Engineer: A phenylalanine on a helix near the C-terminus stands out at this site on ethylmalonyl-CoA decarboxylase from Bacillales. The binder is a nanobody, numbered sequentially along its chain rather than by an antibody scheme.

The target sequence is: MSSVLLERDYDGIVWFTINRPEKRNAINDEVMDALQDTIRLVEENDKVKVLVITGAGDQAFCSGGDLSEFHHLHTKEEAYRMLSKMGTILYSLLTLSKPTVALLNGMAVGGGCELATACDFRYAKQGIKAGFIQGTLGITTGWGGASMLFEKLPYAYALDLLLRAERVPIEKMVEYGWVHALLTEENRKEQCRKLLSPYLAQSVPVLRSYKQYAVKKWKTDEFRTKFFAEIEQCAVLWESEEHEEAVRTFLNRK

The starting nanobody is: QLQLVESGGGLVQAGGSLRLSCTASGSTYFMGWFRQGPGKEREFVAVINWGNGKLYYVDSVKGRFTISRDNAKNTLYLQMNSLKSEDTAVYYCAAVISLDALEWEYWGKGTRVTVSS

Structure prediction before any mutation:
Amino acid sequence: MSSVLLERDYDGIVWFTINRPEKRNAINDEVMDALQDTIRLVEENDKVKVLVITGAGDQAFCSGGDLSEFHHLHTKEEAYRMLSKMGTILYSLLTLSKPTVALLNGMAVGGGCELATACDFRYAKQGIKAGFIQGTLGITTGWGGASMLFEKLPYAYALDLLLRAERVPIEKMVEYGWVHALLTEENRKEQCRKLLSPYLAQSVPVLRSYKQYAVKKWKTDEFRTKFFAEIEQCAVLWESEEHEEAVRTFLNRK
Amino acid sequence: QLQLVESGGGLVQAGGSLRLSCTASGSTYFMGWFRQGPGKEREFVAVINWGNGKLYYVDSVKGRFTISRDNAKNTLYLQMNSLKSEDTAVYYCAAVISLDALEWEYWGKGTRVTVSS
């Protein structure tokens, strides 16, 4: 089974589905490479108007990085190498010149929330939870999620989600402006398509022009430096006593 | 779904030894052993971080139990020496692929270890 399902719709949507439901759609190198290639395709193809990212199944959108496939994560430097690969991909997603949607088919946690935040919009299934839970692990956002969140939410709401470090009902994410629509169980792709129909009625040059006005501020050396400094700090914390204590606490969970 | 299959349990006299094994159907990040004794809550026994090789033991088994692995077979071993009656329990293999999961995701069916005096 492919780790990614890629579909191109007749009306200009590209659907990128993380297809690892047995692993809560955790992201491995195959998914990273496919996402990077898909971002390039969307940017370069004049017939593509919108990128939608979602997960397979009903349990999870994305649970963050699949650490079972990385064997040399002893040092800060090794952690940074892994984190910055995905960070680079999310920076490309953030600055993509066409609209992007995270369709939250299920729970989003940790790196899954960072992926969703890199998209312009989040449409979520009713009844799910989401959370930037990294603090409970004694680390911070490792893929640039805080830099992006502070750009997209009012300061106090963004900081609250990061500092509380817990899964919250999706209704709180609507209240905070992180989620832009709630969807029912039935035909989520069709509901998503209906929400996108006004955008799909526009030409690619119009969509590209408006998106480029919005992302220009993030294509600066200042923002890029801040974004990757955040990722490096997570790598520093990877070696911390606080992270080790969080691991020991995790070992004792039932 | 990731599957974990334990083996090696049985009846042994106090002071004896037993070796447990657990084979995973795919790669894991943390993998290890938990146990549940009669009337007790389940507790961690020994865990390996598969990625960096770091080992964790509960204090009551340090110096007596040794965790080891065979990467080619995705198999984890628990060598249990100097067994005590307190070690009597059902031993479970468990695994996690991501720290973001916040709970142990995958469990074996368990293998019974009985230490007689």

How do they meet?

Analyst: None of these binders has been made or assayed, so structures and outcomes alike are predictions. The nanobody's Phe30, Phe44, Val47, Tyr56, Val96 and Trp104 cover a hydrophobic helical patch formed by target Val247, Phe250 and Leu251. Its CDR loops also reach the target loop running from Ser63 to His74, and binder Glu105 pairs with target Arg24. Each trial is compared with the template, the best design so far.

Engineer: What happens with A101G and E103G in CDR3?

Analyst: The pair ranks better and enters the template. Ala101 has no steady contact, while Gly101 grazes target Ile133. Glu103 brushes target Phe250 and Arg253, and Gly103 only the former. Binder Leu102 gains packing against Arg24 and Met107 but loses its backbone hydrogen bond to Arg253, and binder Asp100 stops resting on Ile133. Glycine's flexibility may let the loop resettle, though neither swap can be credited alone.

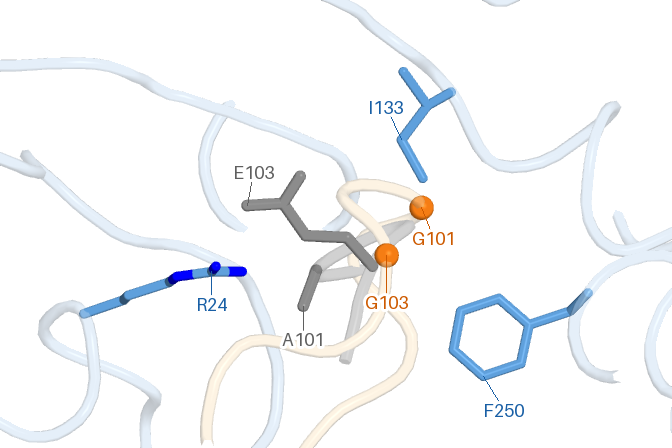
A101G and E103G are shown near target Arg24, Ile133 and Phe250, with old side chains gray, new ones orange and target residues blue. Throughout, dashed lines are the polar contacts of just the one model drawn; some don't hold up in repeat predictions, and the text doesn't count them.

Engineer: And D100N, next door?

Analyst: It is favored by the calculation and is carried forward. In the template, Asp100 forms a salt bridge with target Arg24 and lies against Ser63, whereas Asn100 only skims Ser63, Val109 and Ile133. The contacts do not explain the gain. Possibly a neutral amide is easier than a carboxylate to bury in these partly nonpolar surroundings.

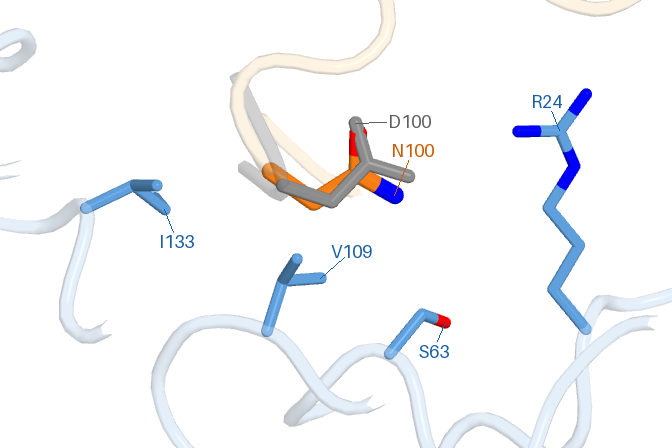
D100N is shown with target Arg24, Ser63, Val109 and Ile133.

Engineer: How does N100H fare?

Analyst: It ranks far worse, so Asn100 stays. Histidine lightly touches the same target residues, plus Arg24. Target Phe250 trades binder Leu99 for binder Phe30, and Leu99 picks up target Leu67. The larger ring may displace the loop, which suggests that lacking a negative charge is not enough here.

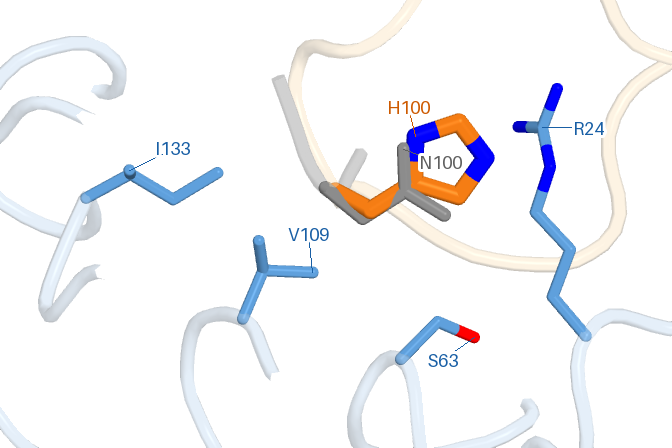
N100H is shown with target Arg24, Ser63, Val109 and Ile133.

Engineer: What about T28L in CDR1 with I97N in CDR3?

Analyst: That design comes out far behind in the prediction, with no reliable placement on the target. In the template, Thr28 merely grazes target Ser68, while Ile97 nestles against Lys23, Asp66 and Ser68 and makes backbone hydrogen bonds with Leu67 and Ser68. Replacing that isoleucine with a polar residue is the likelier culprit, but the trial does not separate the swaps.

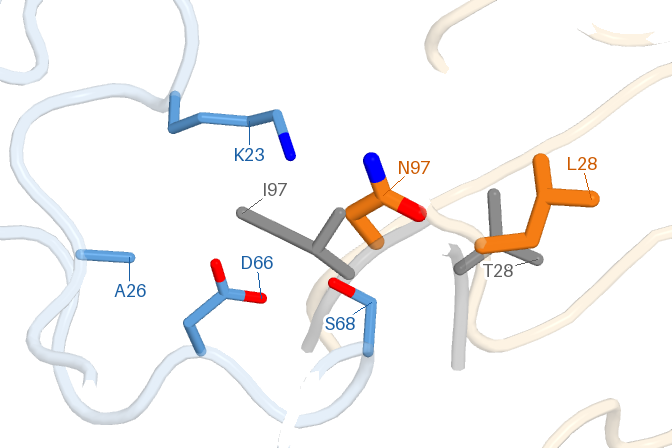
T28L and I97N are shown with target Lys23, Ala26, Asp66 and Ser68.

Engineer: And S27T in CDR1 with L99M in CDR3?

Analyst: The calculation disfavors them, and both are dropped. Thr27 keeps serine's packing against target Ser68 and adds a hydrogen bond to it. Met99 keeps leucine's contacts with target Leu137 and Phe250 and also reaches Val247. These added contacts do not account for the decline, although fixing a flexible methionine in place may carry a cost.

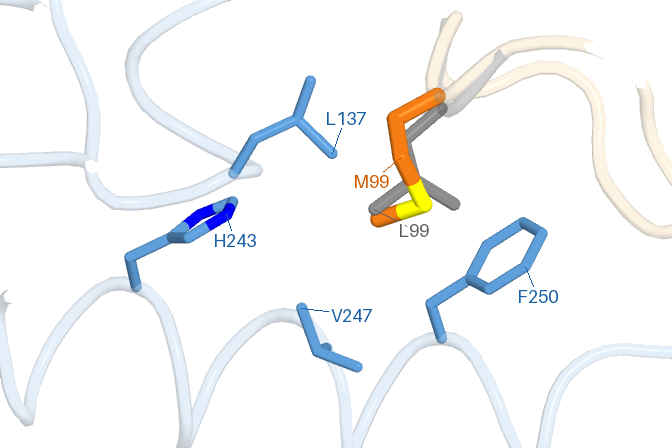
L99M is shown with target Leu137, His243, Val247 and Phe250.

Engineer: What does S27G do?

Analyst: It ranks about the same, and the template keeps serine. Ser27 rests against target Ser68, which glycine hardly reaches, so that side-chain contact seems to contribute little.

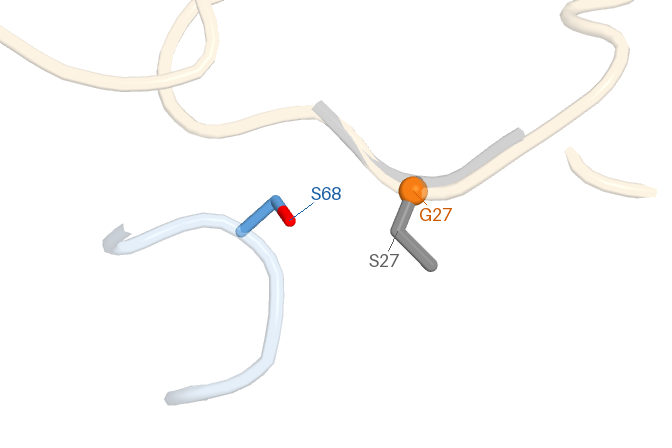
S27G is shown with target Ser68.

Engineer: How about W104M, late in CDR3?

Analyst: It is strongly disfavored by the calculation, which yields no dependable bound arrangement. Trp104 lies against target Phe250 and Leu251 and hydrogen-bonds to the Phe250 backbone. Methionine is hydrophobic too, but has neither the broad ring nor the indole NH, a combination that probably suits this part of the helix.

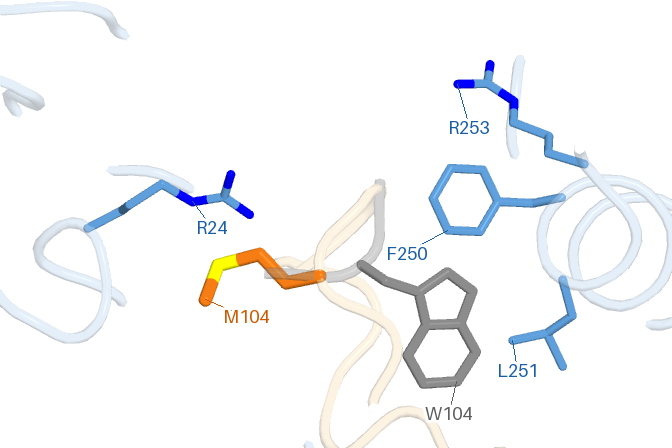
W104M is shown with target Arg24, Phe250, Leu251 and Arg253.

Engineer: In CDR2, what comes of W50G with G51N?

Analyst: The pair ranks far worse. Trp50 makes a backbone hydrogen bond to target His71, while Gly50 only brushes Phe70. Asn51 retains Gly51's backbone bonds with target His72 and Leu73, leans on Leu73, and bonds to the backbones of Leu67 and Phe70. However, binder Ile97 loses its packing against Asp66 and its backbone bond with Ser68. The tryptophan may support the loops' shape, though this trial alone cannot show that.

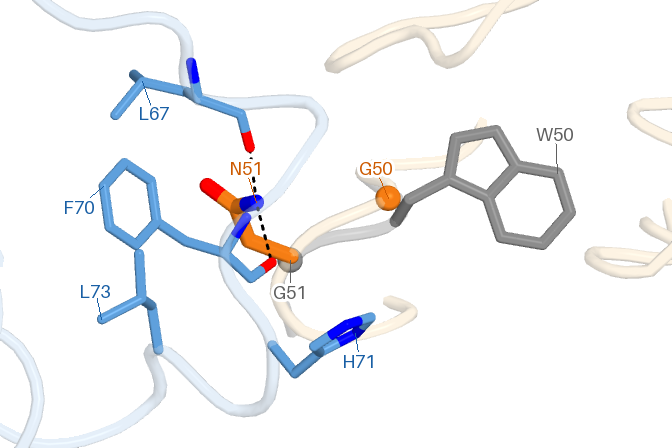
W50G and G51N are shown with target Leu67, Phe70, His71 and Leu73.

Engineer: Back in CDR3, what about G101F?

Analyst: It comes out roughly level, so glycine remains. In the current template, Gly101 makes a backbone hydrogen bond to target Arg253. Phe101 instead settles among target Leu137, Ala246, Val247 and Phe250, and binder Lys54 gains contact with Glu244. Meanwhile Phe250 loses its packing with binder Val96 and its hydrogen bond from Trp104. The gains and losses appear to cancel.

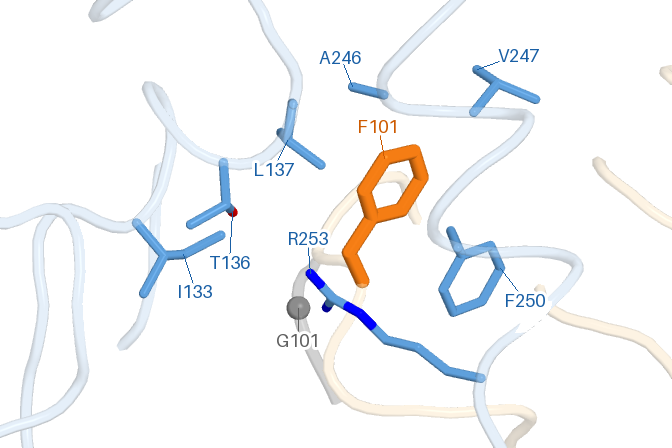
G101F is shown with target residues including Leu137, Ala246, Val247, Phe250 and Arg253.

Engineer: And I97T?

Analyst: This swap comes out behind in the prediction. Thr97 preserves the backbone bonds with target Leu67 and Ser68 and the contact with Lys23, but no longer packs against Asp66 or Ser68. Binder Tyr29 picks up Ser68, apparently without compensating. Threonine is branched like isoleucine, so the missing nonpolar bulk probably matters.

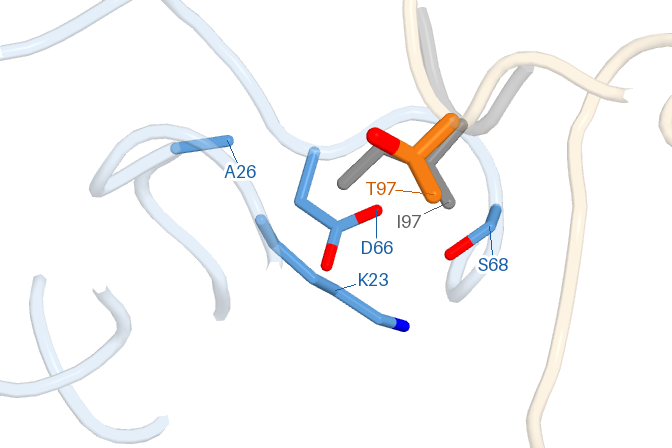
I97T is shown with target Lys23, Ala26, Asp66 and Ser68.

Engineer: How do N52E in CDR2 and S98T in CDR3 do together?

Analyst: They rank worse. Glu52, like Asn52, touches and hydrogen-bonds to target His74, and it adds Leu73. Ser98 skims target Gly65 and Leu67, and Thr98 is similarly loose against Ala26, Ser63, Gly65 and Asp66. Elsewhere, binder Gly51 loses its backbone bonds with His72 and Leu73, and binder Tyr56 comes off Val247. That disrupted backbone pairing could explain the result, whichever swap causes it.

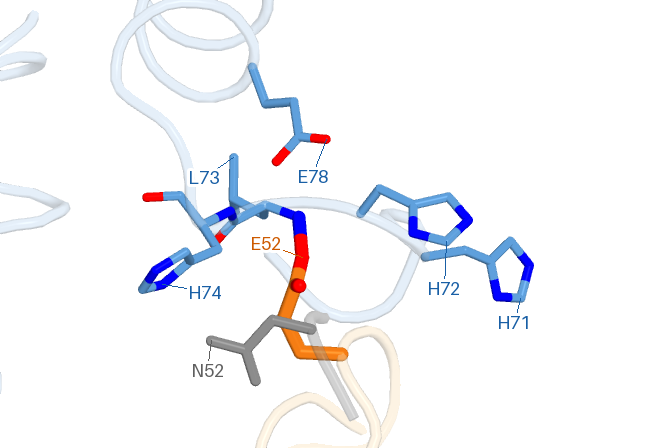
N52E is shown with target His71, His72, Leu73, His74 and Glu78.

Engineer: What about Y29W in CDR1 with I97V?

Analyst: The calculation heavily disfavors the combination. Trp29 keeps tyrosine's contact with target Leu67 and adds Ser68. Val97 still meets Lys23 and Ser68, but lacks the Asp66 packing and the Ser68 backbone bond. Binder Ser27 and Ser98 gain hydrogen bonds, while Gly51 loses its bond with target Leu73 and Leu99 leaves target Phe250. A larger ring and a shorter branch may together shift how the nanobody sits.

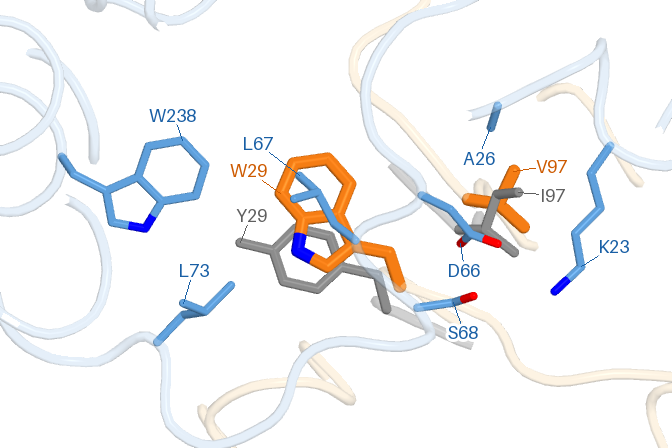
Y29W and I97V are shown with target residues including Lys23, Asp66, Leu67, Ser68 and Leu73.

Engineer: And L102E, in CDR3?

Analyst: It comes out ahead in the prediction and joins the template. Leu102 lies against target Arg24, Met107 and Arg167. Of those, Glu102 keeps only Arg167, but now forms a salt bridge with it. Binder Asn100 gains hydrogen bonds to the Ser63 backbone and, through its own backbone, to Arg167, along with packing against Ile133. Binder Ile97 gives up its backbone bond with Ser68. A carboxylate plausibly suits this arginine-lined spot better than leucine does.

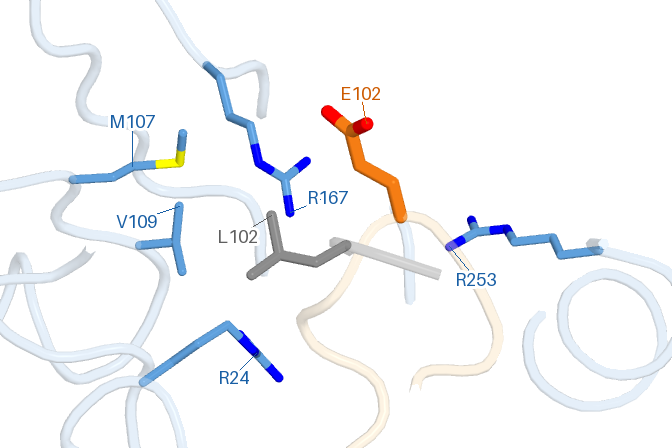
L102E is shown with target Arg24, Met107, Val109, Arg167 and Arg253.

Engineer: What happens when G51N accompanies E105D?

Analyst: The ranking is essentially unchanged, and neither is kept. Asp105 maintains glutamate's salt bridge with target Arg24. Asn51 keeps the backbone bond with target His72, exchanges the one with Leu73 for packing, and bonds to the Leu67 backbone. Since asparagine is tolerated here, W50G looks the likelier cause of the earlier drop, although the templates differ.

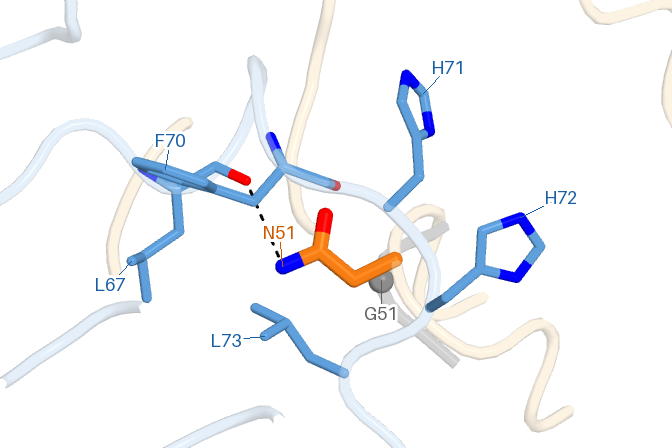
G51N is shown with target Leu67, Phe70, His71, His72 and Leu73.

Engineer: How about V96Y, near the start of CDR3?

Analyst: It ranks far worse. Both side chains rest against target Phe250, but with tyrosine, binder Leu99 leaves that ring for target Leu67 and Trp238. Binder Phe30 loses Leu251 and Ile97 loses Asp66, although Glu102 gains a salt bridge with target Arg24. The bulkier residue probably crowds its neighbors out of position.

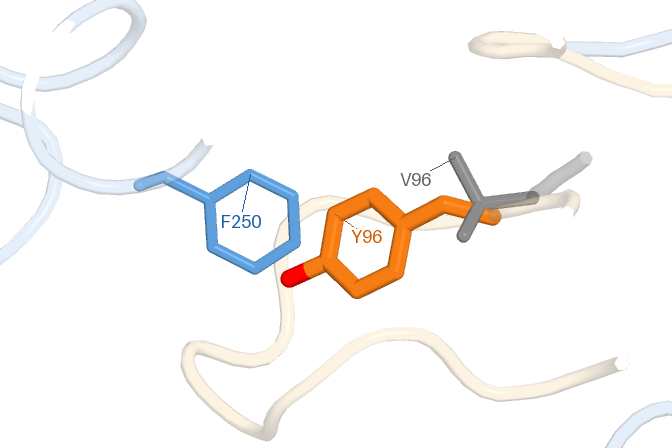
V96Y is shown with target Phe250.

Engineer: Which design is best overall?

Analyst: The one carrying D100N, A101G, L102E and E103G, which ranks far better than the start and has a confidently predicted interface.

Its sequence is: QLQLVESGGGLVQAGGSLRLSCTASGSTYFMGWFRQGPGKEREFVAVINWGNGKLYYVDSVKGRFTISRDNAKNTLYLQMNSLKSEDTAVYYCAAVISLNGEGWEYWGKGTRVTVSS

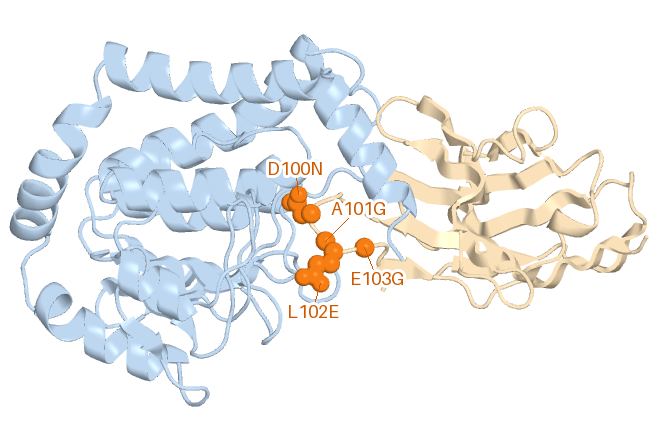
The whole final complex is shown with the target pale blue, the binder pale orange and side chains that differ from the start as orange spheres.

Engineer: So what does this target want from a binder?

Analyst: The predictions favor a closely fitted hydrophobic cover over target Val247, Phe250 and Leu251. That means binder Trp104, a compact Val96 and Leu99, supported by Phe30, Phe44, Val47 and Tyr56, which no trial varies. Along the target's loop, they favor isoleucine at binder position 97 and a CDR2 that retains Trp50 and its backbone pairing around target His72 to His74. In the middle of CDR3, they favor a small neutral amide at 100, an acid at 102 facing target Arg167, and glycines at 101 and 103, introduced as a pair. Glycine at 27, phenylalanine at 101, and asparagine at 51 with aspartate at 105 are tolerated.

They disfavor tyrosine at 96, histidine at 100, methionine at 104 and every design with a smaller or more polar residue at 97. Extra contacts alone are a poor guide, since several swaps add them while neighboring residues lose theirs.